Interviewer: The target is a DUF2147 domain-containing protein from Pseudomonadota: MKASLVFRRSGGSMMLFVMGLFFAVVTHAQQVAADEIIGTWEADDGSVKLEMYKAGSEFEARLLYGNQVVESDNVTFKPDTKNPNPALRSRLLKNIVFLSGLHWEDDQWTGGSLYDGSTGRTYTCKVTIKEGQMHLRGYLGISALGQTKVFHRAKG

The starting binder is: QYTPADREAIRKFERVLQKVMGDRAAENPRARALTRILRNLARTREQGFDGQPLDVDEDELEAHLRSLQ

Co-folded model of the target and the binder:
């Protein structure tokens, strides 16, 4: 058989491979940036501890500690008695999913729902991370009218 | 009824509202809705989600109010 099997790379195959690699790198960088929110966070004043995790395409948090949602012993969680839904009022506030619906957009996590079991009130929320600190803002109406709590990563 | 911090937040809101809209604030239904939201937050606060005082971001509020005109 003649040695005519010279391997030739077509320009189209090289272009498709390079474009595919570029999309993979950009997609990975977006996932890494968005995943920065994942982990255990504690408020700088010690009032709240939470665990943020990925839930499908969004981020959620479960409540690990809240100084306004524990009994005077500082460890026993209160029941969710102020919840607008009567079916939820007997649950304990420990480990509830109290943050949900956060999605990564424009260097922040937006569009979230924040439930405060101490009042039974729900807020819209957004999150930014600045210098390794998480800034959680809860608001009604527009974000200009709200409250911000700052968190550091919790140690094990 | 209002904490000192909540009174300050109300004063900030009213100052920006007056600065941007003056007397026209009373005629703008969106500005009235924001006023109701703020006062409801201040009146009904027991111990918010984090115990932090009510905060008005003046720059964001000003930009929002100007967009209503």
């Amino acid at each position: 058989m003649k040695a005519s099997l010279v391997f030739r790379r077509s320009g189209g195959s090289m272009m498709l491979f390079v474009m595919g690699l570029f999309f993979a790198v950009v997609t990975h960088a977006q996932q890494v940036a968005a995943d920065e929110i994942i982990g255990t966070w504690e408020a700088d004043d010690g009032s709240v501890k939470l665990e943020m995790y990925k839930a499908g395409s969004e981020f959620e948090a479960r409540l690990l500690y809240g100084n306004q949602v524990v009994e005077s012993d500082n460890v026993t969680f209160k029941p969710d008695t102020k919840n607008p839904n009567p079916a939820l009022r007997s649950r304990l506030l420990k480990n509830i999913v109290f943050l949900s619906g956060l999605h990564w957009e424009d260097d922040q996590w937006t569009g979230g729902s924040l439930y405060d079991g101490s009042t039974g009130r729900t807020y819209t929320c957004k999150v930014t991370i600045k210098e390794g600190q998480m800034h959680l803002r809860g608001y009604l109406g527009i974000s200009a009218l709200g409250q911000t709590k700052v968190f550091h990563r919790a140690k094990g | 009824q209002y904490t000192p911090a909540d009174r300050e937040a109300i004063r900030k809101f009213e100052r920006v509202l007056q600065k941007v809209m003056g007397d026209r604030a009373a005629e703008n239904p969106r500005a009235r809705a924001l006023t109701r939201i703020l006062r409801n937050l201040a009146r009904t606060r027991e111990q918010g989600f984090d115990g932090q005082p009510l905060d008005v971001d003046e720059d964001e509020l000003e930009a929002h109010l100007r967009s209503l005109q």

All structures and binding effects here are computed estimates, with no experimental test behind them.

The first step is G to P at binder position 48, where a loop glycine only grazes target Q68, D116, S118 and Y123. What happens?

Designer: The mutation is predicted to improve binding, and this variant becomes the incumbent. Proline rests against target Y123, G138 and Q147, and binder E46 gains a salt bridge to target R121, though binder I37 and L41 leave target L140. The ring probably adds packing surface while stiffening the loop.

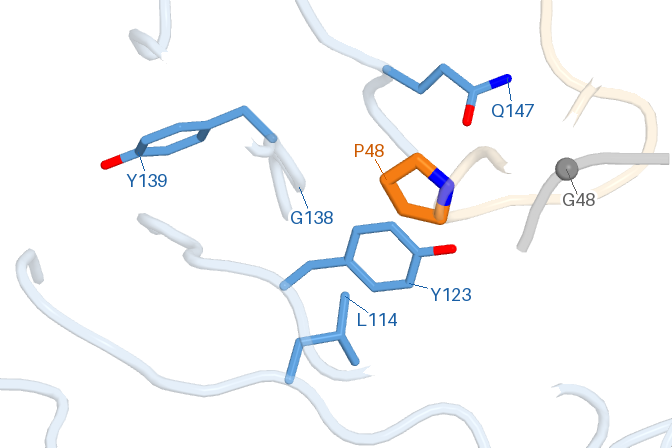
G to P at position 48 near target Y123, G138 and Q147, with the old residue gray, the new orange and the target blue. Here and below, any dashes link polar atoms that lie close in one sampled model; the text counts only contacts that most of the models share.

Interviewer: Next come F to N at position 49 and L to V at 61. The loop phenylalanine contacts target L114, L136, Q147, T148 and K149; the helix 4 leucine brushes target I142 and A144.

Designer: Together they are expected to hurt badly. Asparagine finds no stable contact, and valine stays peripheral. Losing the buried ring is the likelier cause, though the pair doesn't isolate it.

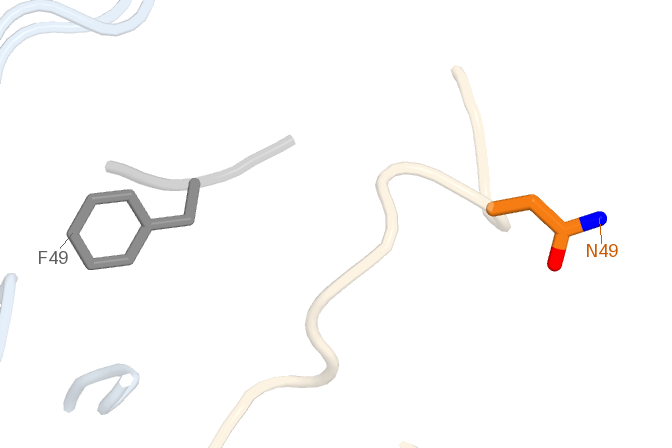
F to N at position 49.

Interviewer: What about F to A at 49, with E to Q at 46, the loop glutamate paired with target R121?

Designer: That is predicted to impair binding. Glutamine still touches R121 but loses the salt bridge, while alanine has no steady hold on the target. Either loss could matter.

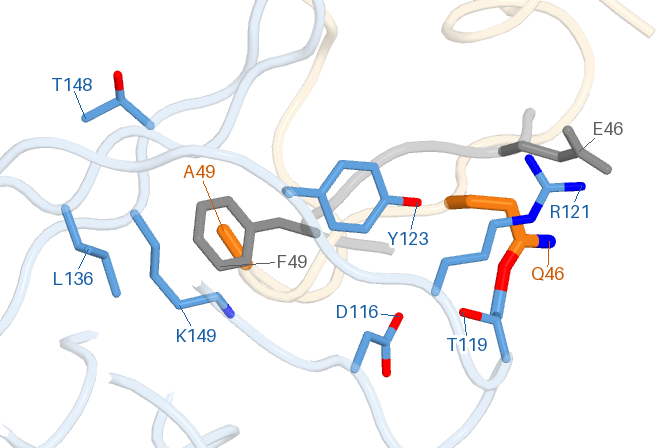
F to A at 49 and E to Q at 46, with target R121, Y123 and L136.

Interviewer: Now Q to T at 47 and L to Q at the peripheral position 61. The loop's Q47 hydrogen-bonds to target Y123 and Q147.

Designer: The pair is expected to hurt. Threonine keeps both bonds, and the new glutamine only skims target A144. Binder P48 and Q52 stop packing against target Q147, but the contacts give no clear explanation.

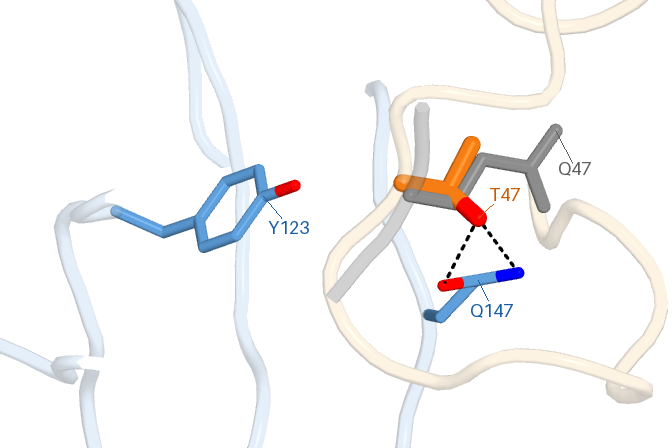
Q to T at 47, with target Y123 and Q147.

Interviewer: Further along the loop, take V to F at 56 and D to M at 57. Valine lies against target L145, and aspartate pairs backbones with target A144.

Designer: These are predicted to impair binding severely. The binder can't be placed reliably, so there are no new contacts to interpret. Larger side chains might crowd this stretch, but that is conjecture.

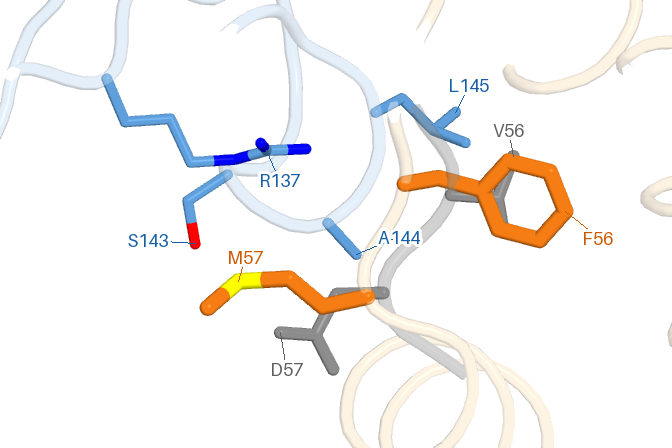
V to F at 56 and D to M at 57, with target A144 and L145.

Interviewer: And E to L at 46 alone, replacing the partner of target R121?

Designer: Predicted binding is about the same, so the incumbent stays. Leucine settles against target Y123, G138 and Q147, while binder Q47 loses its bonds to Y123 and Q147. New packing may offset the lost polar contacts.

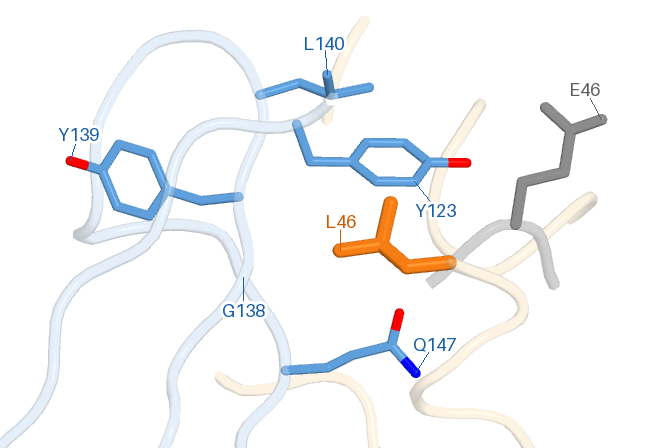
E to L at 46, with target Y123, G138 and Q147.

Interviewer: In helix 3, binder I37 hardly reaches target G141 and L145. How does I to H at 37 fare?

Designer: It is expected to help, and joins P48 in the incumbent. Histidine lies against target L140 and hydrogen-bonds to its backbone, and binder L41 regains contact with L140. A polar ring seems to suit this spot because it can both pack and bond.

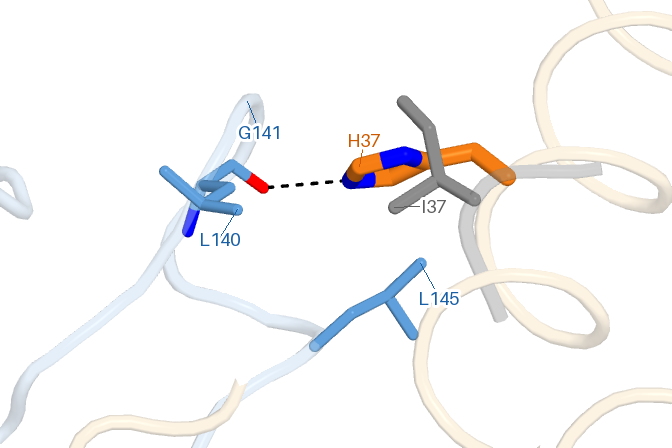
I to H at 37, with target L140, G141 and L145.

Interviewer: What of F to I at 49, where the ring's partners include target L114 and L136?

Designer: The mutation is predicted to impair binding. Isoleucine keeps target Q147, T148 and K149 and adds R137 and G138, but misses both leucines. Being hydrophobic apparently isn't enough without the ring's reach.

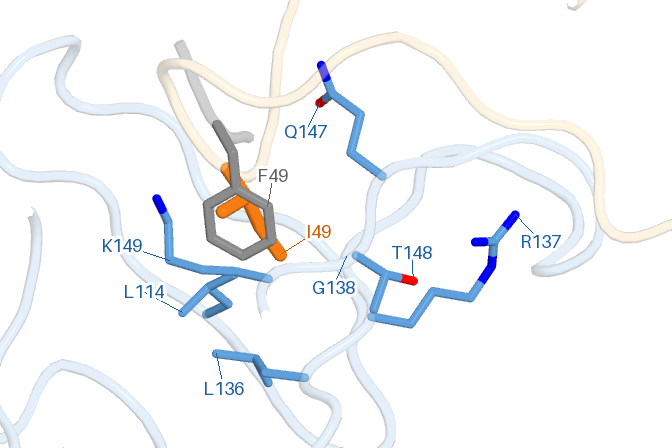
F to I at 49, with target L114, L136 and Q147.

Interviewer: And V to I at 56, which sits against target L145?

Designer: Little change is expected, and valine stays. Isoleucine touches the same leucine, so there seems to be room for an extra carbon but no reward.

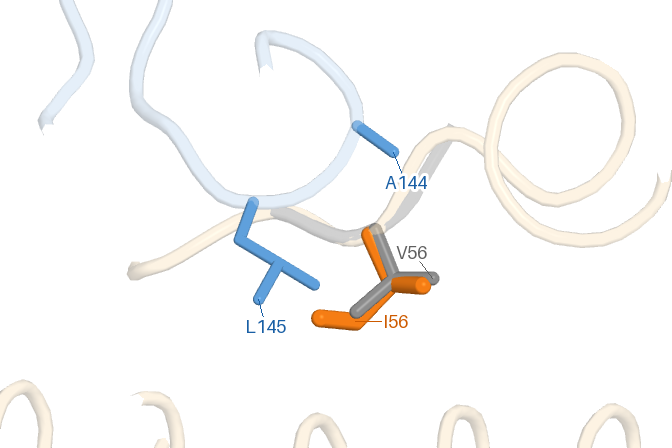
V to I at 56, with target A144 and L145.

Interviewer: This step combines D to H at 57, the backbone partner of target A144, with E to H at 60. That helix 4 glutamate forms a salt bridge with target K126 and hydrogen-bonds to S143 and the A144 backbone.

Designer: The combination is expected to hurt. Binder H57 keeps the backbone pairing and adds a bond to target R137, but H60 merely rests on target A144. Losing the glutamate's polar network plausibly outweighs the gain, although neither mutation is tested alone.

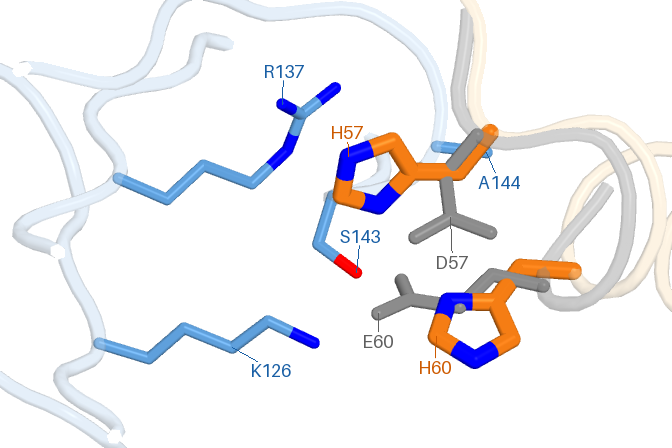
D to H at 57 and E to H at 60, with target K126, R137, S143 and A144.

Interviewer: How about P to Q at 53, a loop position just brushing target G146 and Q147?

Designer: Predicted binding holds level, so proline remains. The glutamine's backbone bonds to target Q147, while binder Q47 and F49 lose their bonds to it. It looks like an even trade.

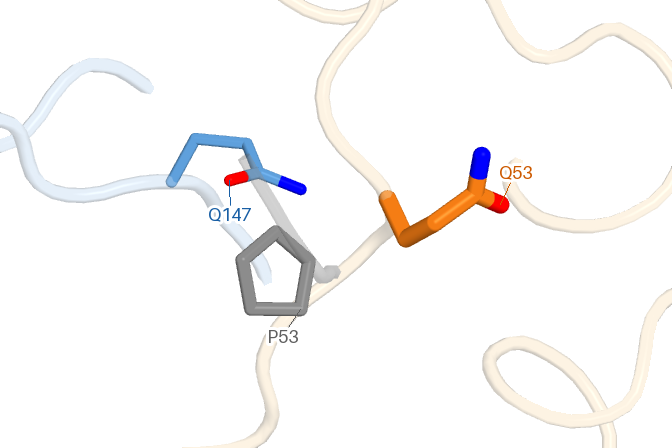
P to Q at 53, with target Q147.

Interviewer: Then F to T at 49, again at the site by target L114 and L136?

Designer: It is predicted to impair binding. Threonine only grazes target D116 and K149, and is probably too short and polar for the ring's site.

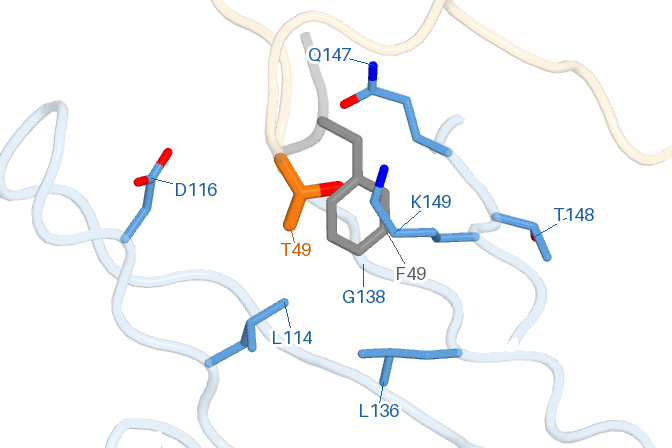
F to T at 49, with target L114, D116, L136 and K149.

Interviewer: Consider D to V at 55. This loop aspartate forms a salt bridge with target R137, and its backbone bonds to R137 and G146.

Designer: Valine is expected to hurt. Both backbone bonds survive but the salt bridge goes, which suggests the negative charge itself matters.

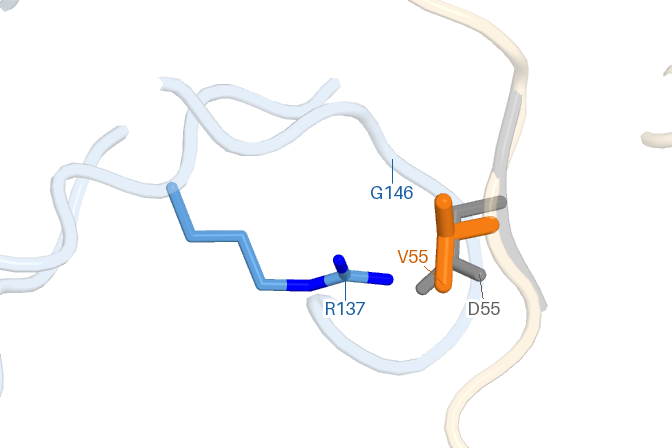
D to V at 55, with target R137 and G146.

Interviewer: And Q to N at 52, where the loop glutamine bonds to target D45 and Q147?

Designer: No real difference is predicted, and the incumbent stands. Asparagine loses both bonds but still touches Q147, which gains a bond to the backbone of binder P53. The D45 bond appears dispensable.

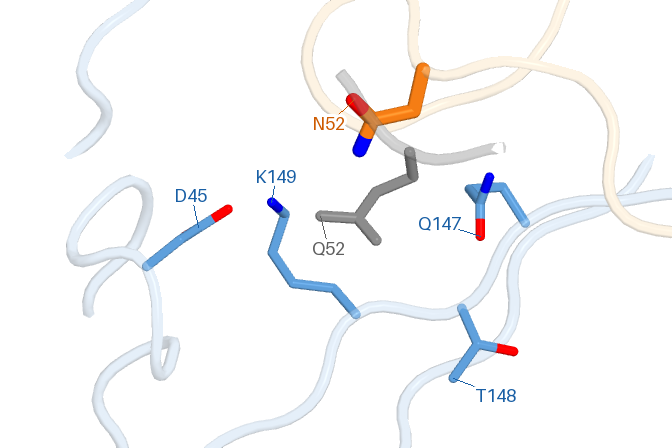
Q to N at 52, with target D45 and Q147.

Interviewer: Now T to N at 44 and Q to Y at 47. The helix 3 threonine has no lasting target contact; the glutamine bonds to target Y123 and Q147.

Designer: Together they are predicted to improve binding, and both enter the incumbent. The asparagine's backbone bonds to target R121. Tyrosine keeps the backbone bond to target Y123 and lies against G146, where the lack of a side chain may leave room for a ring. Several bonds to target Q147 go, but binder L41 gains target L145. Neither mutation can be credited alone.

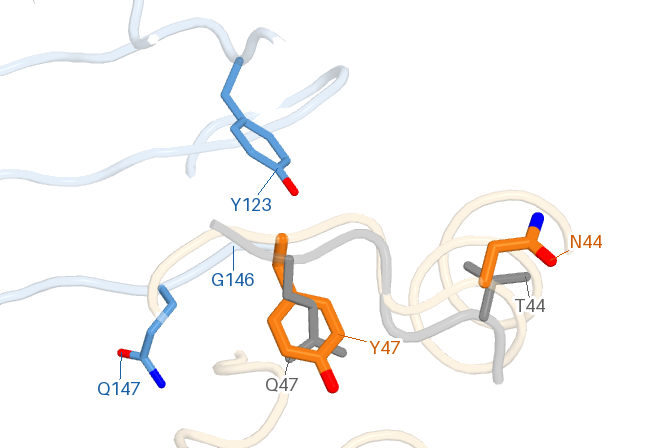
T to N at 44 and Q to Y at 47, with target Y123, G146 and Q147.

Interviewer: What about P to W at 48 and E to Y at 60? Proline contacts target Y123 and G138, and glutamate holds target K126, S143 and A144.

Designer: They are expected to hurt greatly. Tryptophan reaches target L114, D116, Y123, L136 and K149, but binder N44 and R45 lose their backbone bonds to target R121. Tyrosine keeps only the packing against target A144. A displaced loop, the lost polar network or both may be responsible.

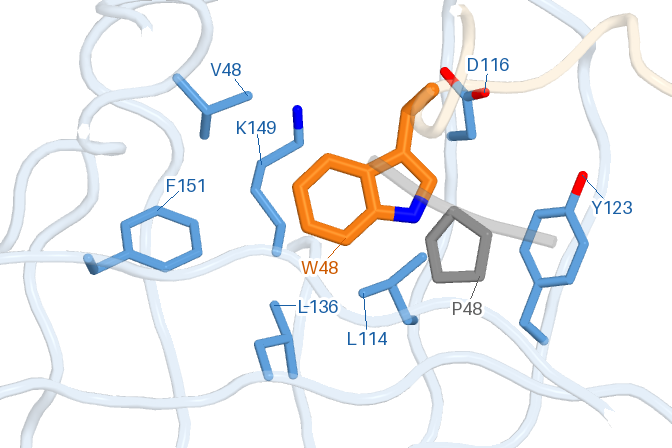
P to W at 48, with target L114, D116, Y123, L136 and K149.

Interviewer: Which design comes out best?

Designer: The one carrying H37, N44, Y47 and P48, which has a confidently modeled interface and is predicted to bind far better than the start: QYTPADREAIRKFERVLQKVMGDRAAENPRARALTRHLRNLARNREYPFDGQPLDVDEDELEAHLRSLQ

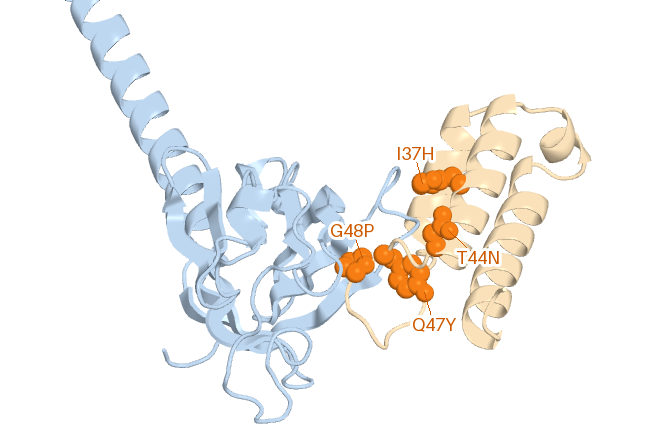
The final complex, with the target pale blue, the binder pale orange and side chains that differ from the start as orange spheres.

Interviewer: So what does this target want from a binder?

Designer: The predictions favor phenylalanine at 49, reaching target L114 and L136, with proline beside it at 48. They favor acidic side chains at 55 and, less certainly, 60, facing target R137 and K126. Histidine suits 37, against target L140, and asparagine at 44 with tyrosine at 47 is favored as a pair. Valine or isoleucine at 56 covers target L145, while 46, 52 and 53 tolerate some change. Avoid smaller side chains at 49, removing the charge at 55, and the bulky pairs tried at 56 and 57 or at 48 and 60.